# Shaping an antibody interface on a UPF0235 protein

One leucine, set in a helix of the target, meets four antibody side chains at once in the starting model. The target is the UPF0235 protein OQ273_21240 from Hoeflea prorocentri, or possibly one domain of it, and the binder is an antibody Fv. Structures and outcomes here are all computed, and none is measured.

Target sequence: MVLNVRLTPGASVDDLPGIESGADGRSYLKARVRSVAEKGKANMALITLLSKRTGLAKSSIHIRSGGKSRLKTVFLACAAGRMKDILARLENRS

Starting Fv: VH: QVQLKESGPGLVAPSQSLSITCTVSGFSDTFYADHWVRQPPGKGLEWLGVIVGRIVREYNSALMSRVSISKDNSKSQVFLKMKSLQTDDTAMYYCARGPIPDEDNPYNDLYWGQGTSVTVSS VL: QAVVTQESALTTSPGETVTLTCRSSTGAVTEDNYANWVQEKPDHLFTGLIGGTSIRTPGVPARFSGSLIGDKAALTITGAQTEDEAIYFCALEYDFRLVFGGGTKLTVL

A model of the two together, with the target as the first chain:
């Protein structure tokens, strides 16, 4: 499962506040982390935040592109039967 | 009554871009997988990509540099964009929507649009 | 990437039972591939028949059934009718990605 994420480093909170439309017409999962964009710290904080939200192990979460960019492509390694529940958690659906 | 309807440009010149809109109706929710598929003349089906829910996108790996899929749930619309078209991009283009399957609800049956013809010619 | 293979053509008669198959190059087809079956009729009319291996789309006649048989997904038409003459595509799902087979042309004589 591949996610498009917009990461804001150096924020006052660690959270996933929702989904927004970008100027390119794509929808992005917003992520805010307290960690600064330095030596991969913000990327590590993003992985931790996604792990907590989805219940996936950190080792199942990979930043595939945009490592230095605020716009990330993130891969979630998960079983086929779990993908819907994980996506619903990310979209804040009950 | 579930309905999907594609609307596209019909004729496109080589090297130009394609935009197709799929208008959906008859669904009570928006948490679906929305696929794009094409069929070149006399050939089989080629999957182009999917948007799942609002934030997951997967693309045909041979086309992923040229294909973008998005949707606007407020307008009940799904969009396909392709760039750098060539004559071998001539096909019928379809949107198809289905449930997102899981272990407990393994439903992924697709509702298909009628298709729209796209011809890439000089 | 997986290659999905179907019979290119099959011939049956009205009232007979016919089974179409769908094979993956990566191994056995399982319930995690959510096998999907689609009927194409003239001109370019696609109708979803089956998803999740065995679940009929509402309105699809009960003579159409889906299953796993050995390592393959299968579409069985029990009591084929002349209007069942069509091209049948299967698709297998891998992490939301669909891989279509080449299609089976079913002739009903």
């Amino acid at each position: 499962m591949v996610l498009n994420v917009r990461l804001t480093p150096g924020a006052s909170v660690d959270d996933l506040p929702g989904i927004e439309s970008g100027a390119d017409g794509r929808s992005y999962l917003k992520a805010r982390v307290r960690s600064v964009a330095e030596k991969g710290k913000a990327n590590m904080a993003l992985i931790t935040l996604l792990s907590k939200r989805t219940g996936l192990a950190k080792s199942s979460i990979h930043i595939r592109s945009g490592g230095k960019s605020r716009l990330k492509t993130v891969f979630l390694a998960c079983a086929a039967g779990r993908m819907k529940d994980i996506l619903a958690r990310l979209e804040n659906r009950s | 009554q579930v309905q999907l309807k594609e609307s596209g440009p019909g004729l496109v010149a080589p090297s130009q871009s394609l935009s197709i809109t799929c208008t959906v109706s008859g669904f009570s929710d928006t948490f679906y997988a929305d696929h794009w598929v094409r069929q070149p003349p006399g050939k089989g089906l080629e999957w182009l990509g999917v948007i799942v829910g609002r934030i997951v996108r997967e693309y045909n790996s041979a086309l992923m540099s040229r294909v973008s899929i998005s949707k606007d749930n407020s307008k009940s619309q799904v969009f396909l964009k392709m760039k750098s078209l060539q004559t071998d991009d001539t096909a019928m283009y379809y949107c198809a929507r289905g449930p997102i399957p899981d272990e407990d609800n393994p439903y992924n049956d697709l509702y298909w649009g009628q298709g729209t013809s796209v011809t890439v010619s000089s | 990437q997986a290659v999905v293979t179907q019979e290119s053509a099959l011939t049956t008669s009205p009232g007979e039972t016919v089974t179409l198959t769908c094979r993956s190059s990566t191994g056995a087809v399982t319930e995690d591939n959510y096998a999907n079956w689609v009927q194409e009729k003239p001109d370019h009319l696609f109708t979803g028949l089956i998803g999740g291996t065995s679940i009929r789309t509402p309105g699809v006649p009960a003579r159409f059934s889906g299953s796993l048989i050995g390592d393959k997904a299968a579409l069985t038409i029990t009591g084929a009718q002349t209007e069942d003459e069509a091209i049948y595509f299967c698709a297998l799902e891998y992490d939301f990605r669909l891989v279509f087979g080449g299609g089976t042309k079913l002739t009903v004589l």

Numbering runs sequentially along each chain, and binder residues are marked VH or VL. The leucine is target L87, part of a site that spans a helical stretch from A80 to E91 and nearby strands and loops. Each round mutates the best design so far, called the reference.

## 1. VH F31Y

VH F31, in CDR-H1, lies against target K84, L87, A88, E91 and R93. Judged against the reference, the F31Y variant's predicted hold on the target is far looser.

No reliable pose emerges. Tyrosine adds only a hydroxyl, so the ring may sit too snugly to accept an extra polar atom.

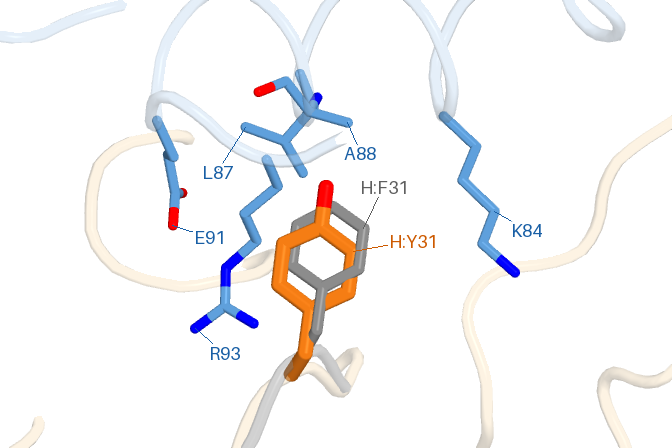
VH F31Y beside target K84, L87, A88, E91 and R93, with the old side chain gray, the new one orange and target residues blue. Throughout, dashed lines are the polar contacts of just the one model drawn; only those that persist from model to model count as bonds in the text.

## 2. VL D32A

VL D32, in CDR-L1, rests on target A80. The D32A variant is set against the reference, and its predicted binding is about the same.

Alanine makes no consistent contact, which suggests that this peripheral one contributes little. The reference keeps its aspartate.

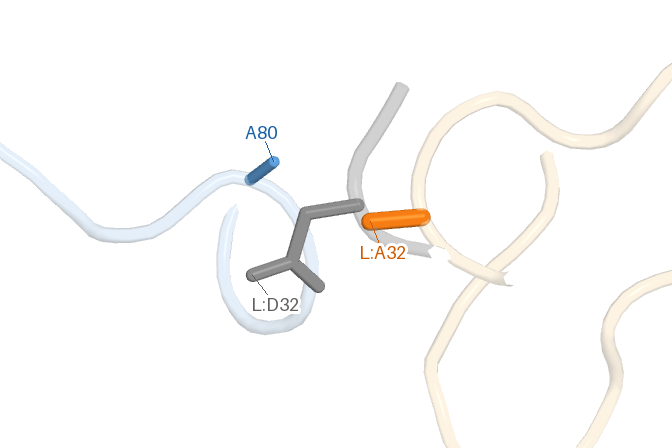
VL D32A near target A80.

## 3. VH I55E

VH I55, in CDR-H2, contacts target I19, L87 and E91. When you put I55E into the binder, predicted affinity falls steeply.

The variant cannot be placed with confidence. A carboxylate is probably costly to bury between two hydrocarbon side chains, especially beside the negative charge of target E91.

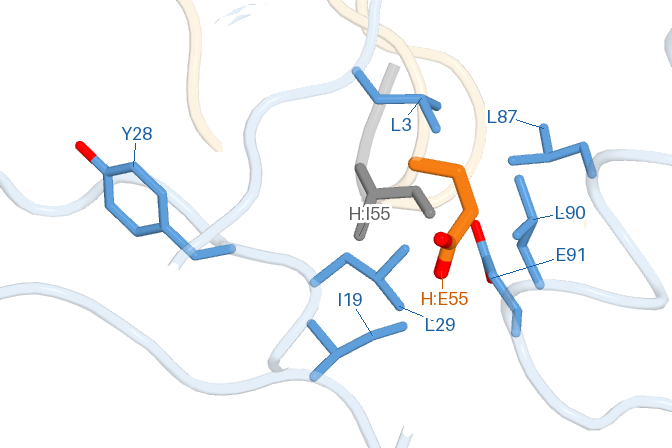
VH I55E, laid onto the earlier pose, among target L3, I19, L29, L87, L90 and E91.

## 4. VH E58R

VH E58, in CDR-H2, only grazes target M1 and V2. Compared with the reference, the E58R variant's modelled hold is much looser.

The pose becomes uncertain, and such faint contacts do not explain the loss. The charge reversal might disturb the loop or be unwelcome near the start of the target chain.

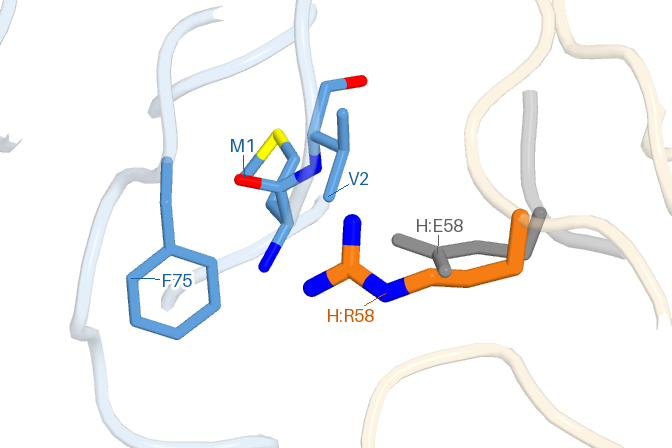
VH E58R, laid onto the earlier pose, near target M1, V2 and F75.

## 5. VH R57Q

VH R57, in CDR-H2, lies against target R26, bringing two positive charges together. Set against the reference, the R57Q variant shows superior predicted binding and becomes the new reference.

Glutamine rests on target S27 and hydrogen-bonds to its backbone. Target R26 now contacts VH Y59 and forms hydrogen bonds with the backbone of VH M64 and V67, although VH I100 loses its backbone hydrogen bond to target K84. Removing the repulsion probably lets R26 settle against the antibody.

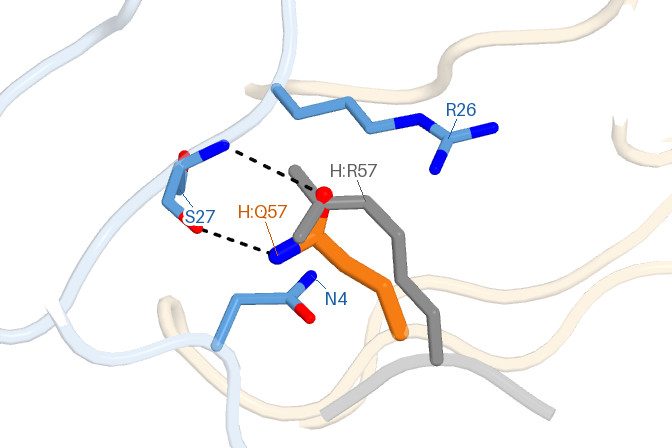
VH R57Q with target N4, R26 and S27.

## 6. VH I55L

In the new reference, VH I55 touches target I19, L87, L90 and E91. When you introduce I55L, predicted affinity rises, and the mutation is carried forward.

Leucine gives up E91 and adds target L3 and L29, so all five of its partners are hydrophobic. The VH R54 backbone gains a hydrogen bond to target S27, and the bond from VH I100 to target K84 returns. Leucine branches one carbon farther from the backbone than isoleucine, which seems to suit this pocket between helix and strands.

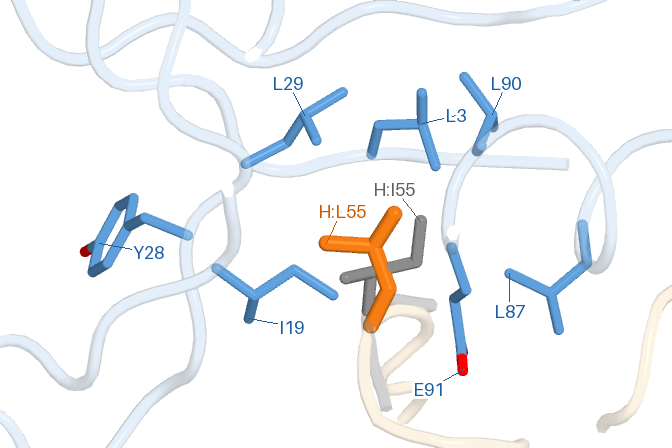
VH I55L among target L3, I19, L29, L87, L90 and E91.

## 7. VH L55N/D102N

VH L55 occupies that pocket, while VH D102, in CDR-H3, lies against target K84. Judged against the reference, the L55N/D102N variant's predicted hold is far looser.

There is no dependable pose to inspect. A polar amide among hydrophobic side chains is a plausible cause, in keeping with round 3, but the two mutations are not tested separately.

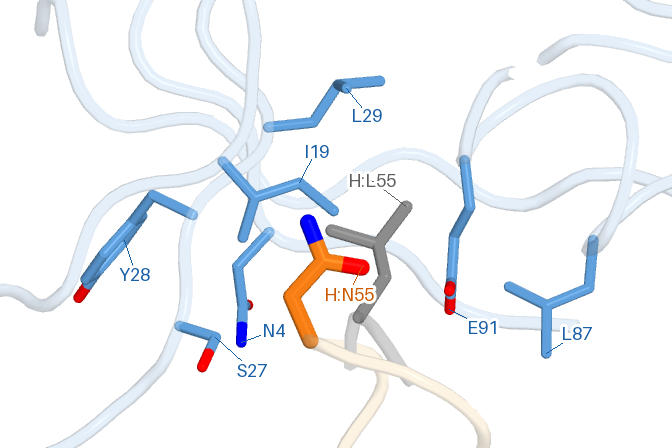
VH L55N, laid onto the earlier pose, near target I19, Y28, L29, L87 and E91.

## 8. VH F31N

The ring of VH F31 still spans target K84, L87, A88, E91 and R93. The F31N variant is set against the reference, and its computed binding is greatly inferior.

Asparagine merely brushes K84 and E91. The salt bridge from VH D29 to target R93 also disappears, as does the contact of VH L55 with target L87. The ring apparently both covers the helix and steadies neighboring interactions.

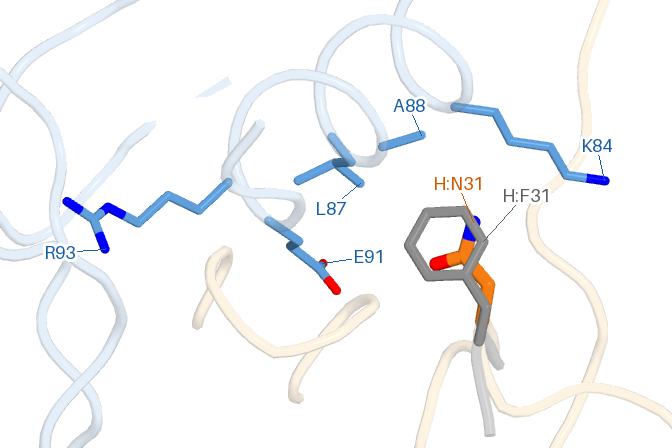
VH F31N with target K84, L87, A88, E91 and R93.

## 9. VH F31P

The same phenylalanine, with the same five partners, is changed to proline. When you put F31P into the binder, predicted affinity drops sharply.

Proline hardly reaches even target K84. The salt bridge to target R93 is again lost, and VH L55 slips off target L3. Together, the three replacements suggest that this surface needs a broad nonpolar ring with little room to spare.

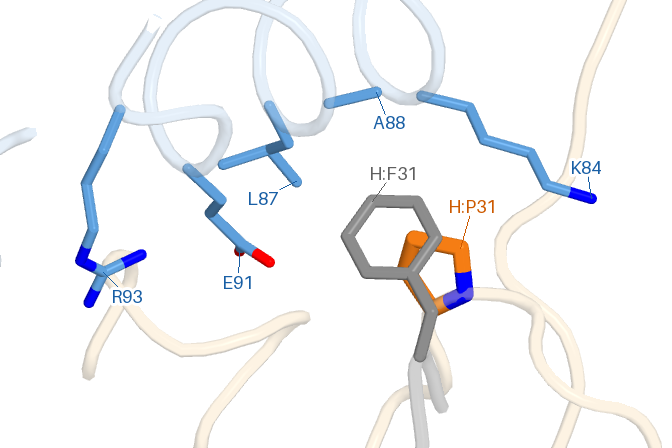
VH F31P with target K84, L87, A88, E91 and R93.

## 10. VH V56L

VH V56, in CDR-H2, sits against target M1 and L87. Judged against the reference, the V56L variant's predicted hold is neither firmer nor looser, so valine stays.

Leucine keeps both partners. VH S68 picks up contacts with target D24 and G25, while VH L55 loses target L87. There appears to be room for one more carbon, with no net benefit.

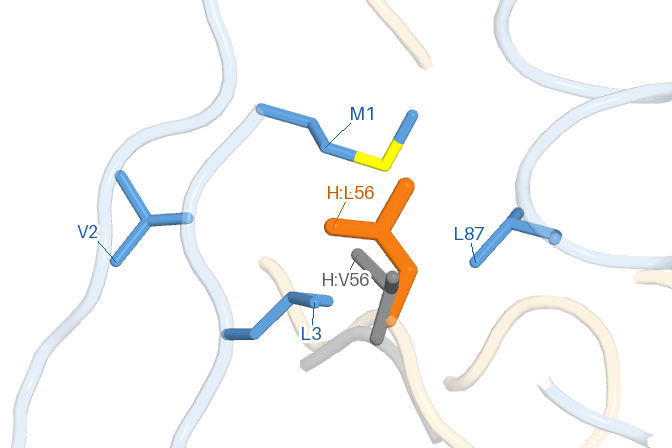
VH V56L near target M1, V2, L3 and L87.

## 11. VH V56W/E58W

VH V56 contacts target M1 and L87, and VH E58 just reaches target V2. Set against the reference, the V56W/E58W variant shows inferior predicted binding.

VH W56 spreads over target M1, V2, L3, M83, I86 and L87 and hydrogen-bonds to the V2 backbone, while VH W58 meets target M83. However, VH F31 loses target K84 and R93, and the VH D29 salt bridge breaks. The two bulky rings may gain their contacts by pushing CDR-H1 out of position.

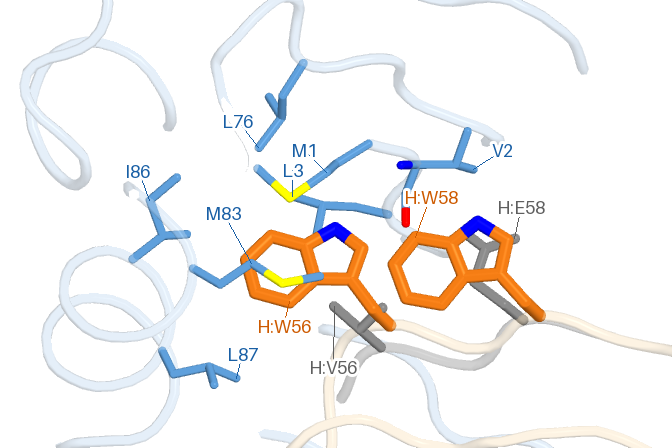
VH V56W/E58W with target M1, V2, L3, M83, I86 and L87.

## 12. VH G53S/R54S

In CDR-H2, VH G53 skims target L87 and E91. VH R54 lies against target I19 and E91, and its backbone hydrogen-bonds to target S27 and E91. When you introduce G53S/R54S, predicted affinity falls a long way.

Both serines hydrogen-bond to E91, but position 54 loses its packing and its bond to S27. The loop may need glycine's flexibility at 53, a long side chain at 54, or both.

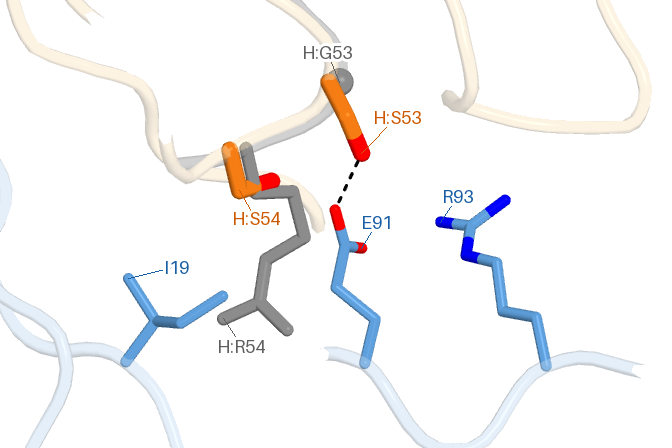
VH G53S/R54S near target I19, E91 and R93.

## 13. VH V52N/VL Y34A

VH V52, in CDR-H2, contacts target L87, and VL Y34, in CDR-L1, lightly touches target A80 and G81. Compared with the reference, the double mutant's modelled hold is far looser.

No trustworthy pose results. Asparagine may be a poor neighbor for L87, or removing the tyrosine may unsettle the antibody's loops. This pair cannot distinguish the two.

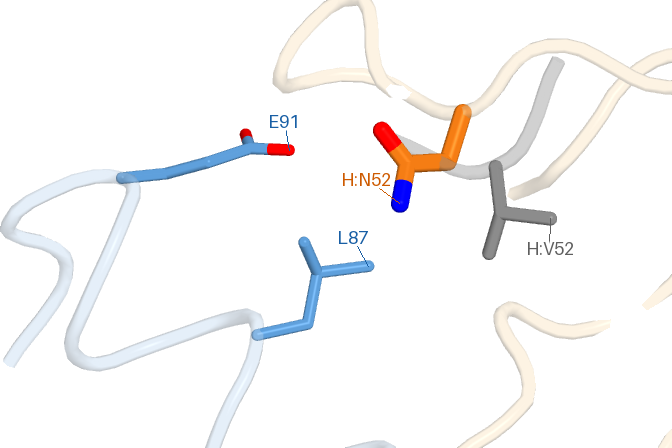
VH V52N, laid onto the earlier pose, beside target L87 and E91.

## 14. VH L55K/VL D95I

VH L55 nestles among target L3, I19, L29, L87 and L90, while VL D95, in CDR-L3, contacts target M83. The double mutant is set against the reference, and its predicted binding is far inferior.

The antibody adopts a different pose, with VH K55 scarcely meeting target M83 and VL I95 on target T73. Burying a charged lysine in the pocket is probably unfavorable, though the VL mutation may also contribute.

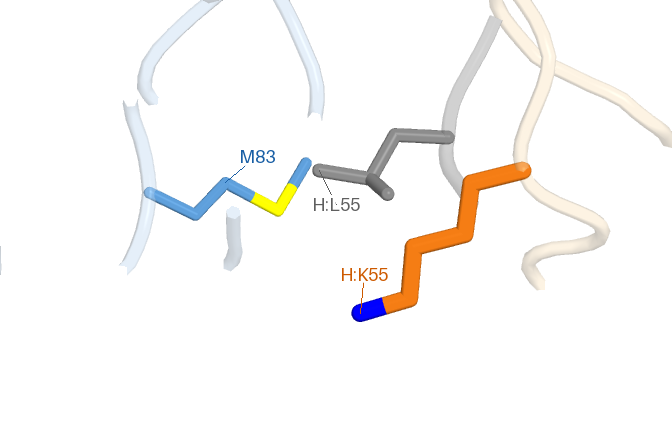
VH L55K near target M83, with the old binder laid onto the new pose.

## 15. VH R54K/D102S

VH R54 contacts target I19 and E91, with backbone hydrogen bonds to target S27 and E91, and VH D102 rests on target K84. When you put R54K/D102S into the binder, predicted affinity rises, and this variant becomes the reference.

Both new residues keep the contacts of the old ones. VH Q57 gains a hydrogen bond to the backbone of target G25, while VH Y59 and M64 lose target R26. These shifts do not clearly explain the improvement, and neither mutation can be credited alone.

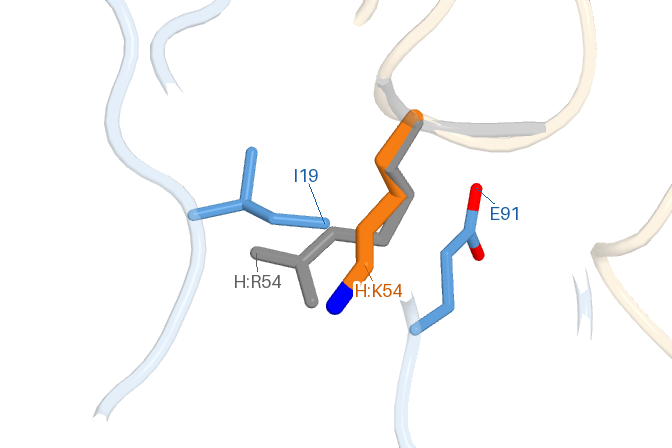
VH R54K beside target I19 and E91.

## 16. VH L55I

VH L55 still contacts target L3, I19, L29, L87 and L90. Judged against the reference, the L55I variant's predicted hold is looser.

Isoleucine touches target I19, Y28, L29 and L87 but misses L3 and L90. Some contacts form around target R26, but hydrogen bonds to target G25, S27 and K84 are lost. As in round 6, leucine's shape seems the better match.

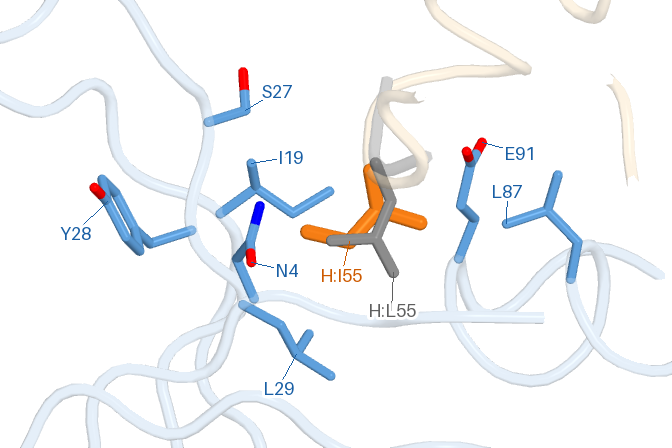
VH L55I among target I19, S27, Y28, L29, L87 and E91.

## 17. VH E58R/I100V

VH E58 barely reaches target V2. VH I100, in CDR-H3, lies against target K84 and hydrogen-bonds to it through its backbone. Set against the reference, the E58R/I100V variant shows greatly inferior predicted binding.

VH R58 finds no stable partner, and VH V100 keeps the packing but loses the hydrogen bond. VH V56 also leaves target M1. E58R alone was damaging in round 4, so it may account for much of the loss, leaving valine's effect unknown.

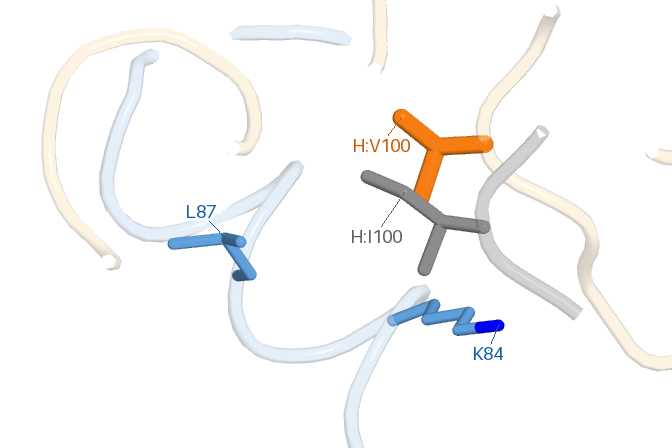
VH I100V beside target K84 and L87.

## What this target asks of a binder

The best design comes from round 15 and carries VH R54K/I55L/Q57 with D102S, the glutamine replacing the original R57. Its interface is modelled with confidence, and it is predicted to bind far better than the starting design.

Final Fv: VH: QVQLKESGPGLVAPSQSLSITCTVSGFSDTFYADHWVRQPPGKGLEWLGVIVGKLVQEYNSALMSRVSISKDNSKSQVFLKMKSLQTDDTAMYYCARGPIPSEDNPYNDLYWGQGTSVTVSS VL: QAVVTQESALTTSPGETVTLTCRSSTGAVTEDNYANWVQEKPDHLFTGLIGGTSIRTPGVPARFSGSLIGDKAALTITGAQTEDEAIYFCALEYDFRLVFGGGTKLTVL

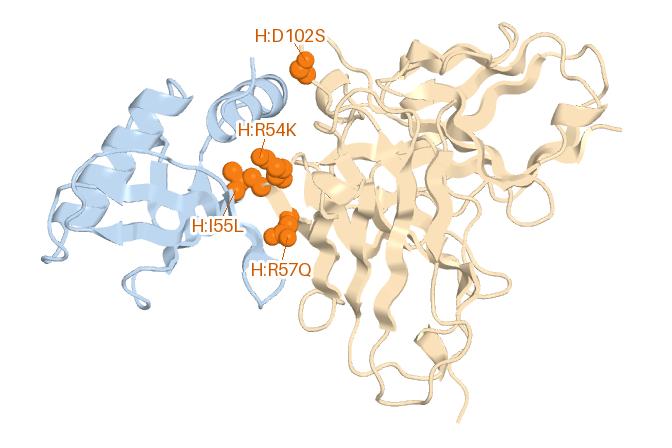
The whole final complex, with the target pale blue, the binder pale orange and the side chains that differ from the start as orange spheres.

The predictions favor a hydrophobic core around target L87. VH 31 does best as phenylalanine, lying along the helix beside the salt bridge from VH D29 to target R93. VH 55 does best as leucine, in the pocket formed by target L3, I19, L29, L87 and L90. VH V52 and V56 complete the cover of L87, and position 56 accepts leucine too.

At the rim, the models favor a neutral hydrogen-bonding residue such as glutamine at VH 57, beside target R26. The best design also has glycine at VH 53, a long basic residue at VH 54 and serine at VH 102, although those positions were only changed in pairs. The VL D32 side chain appears dispensable.

The predictions argue against polar or charged residues at VH 55, tyrosine or small residues at VH 31, arginine at VH 57 or 58, and paired tryptophans at VH 56 and 58. They favor side chains that fit the hydrophobic core closely without displacing their neighbors.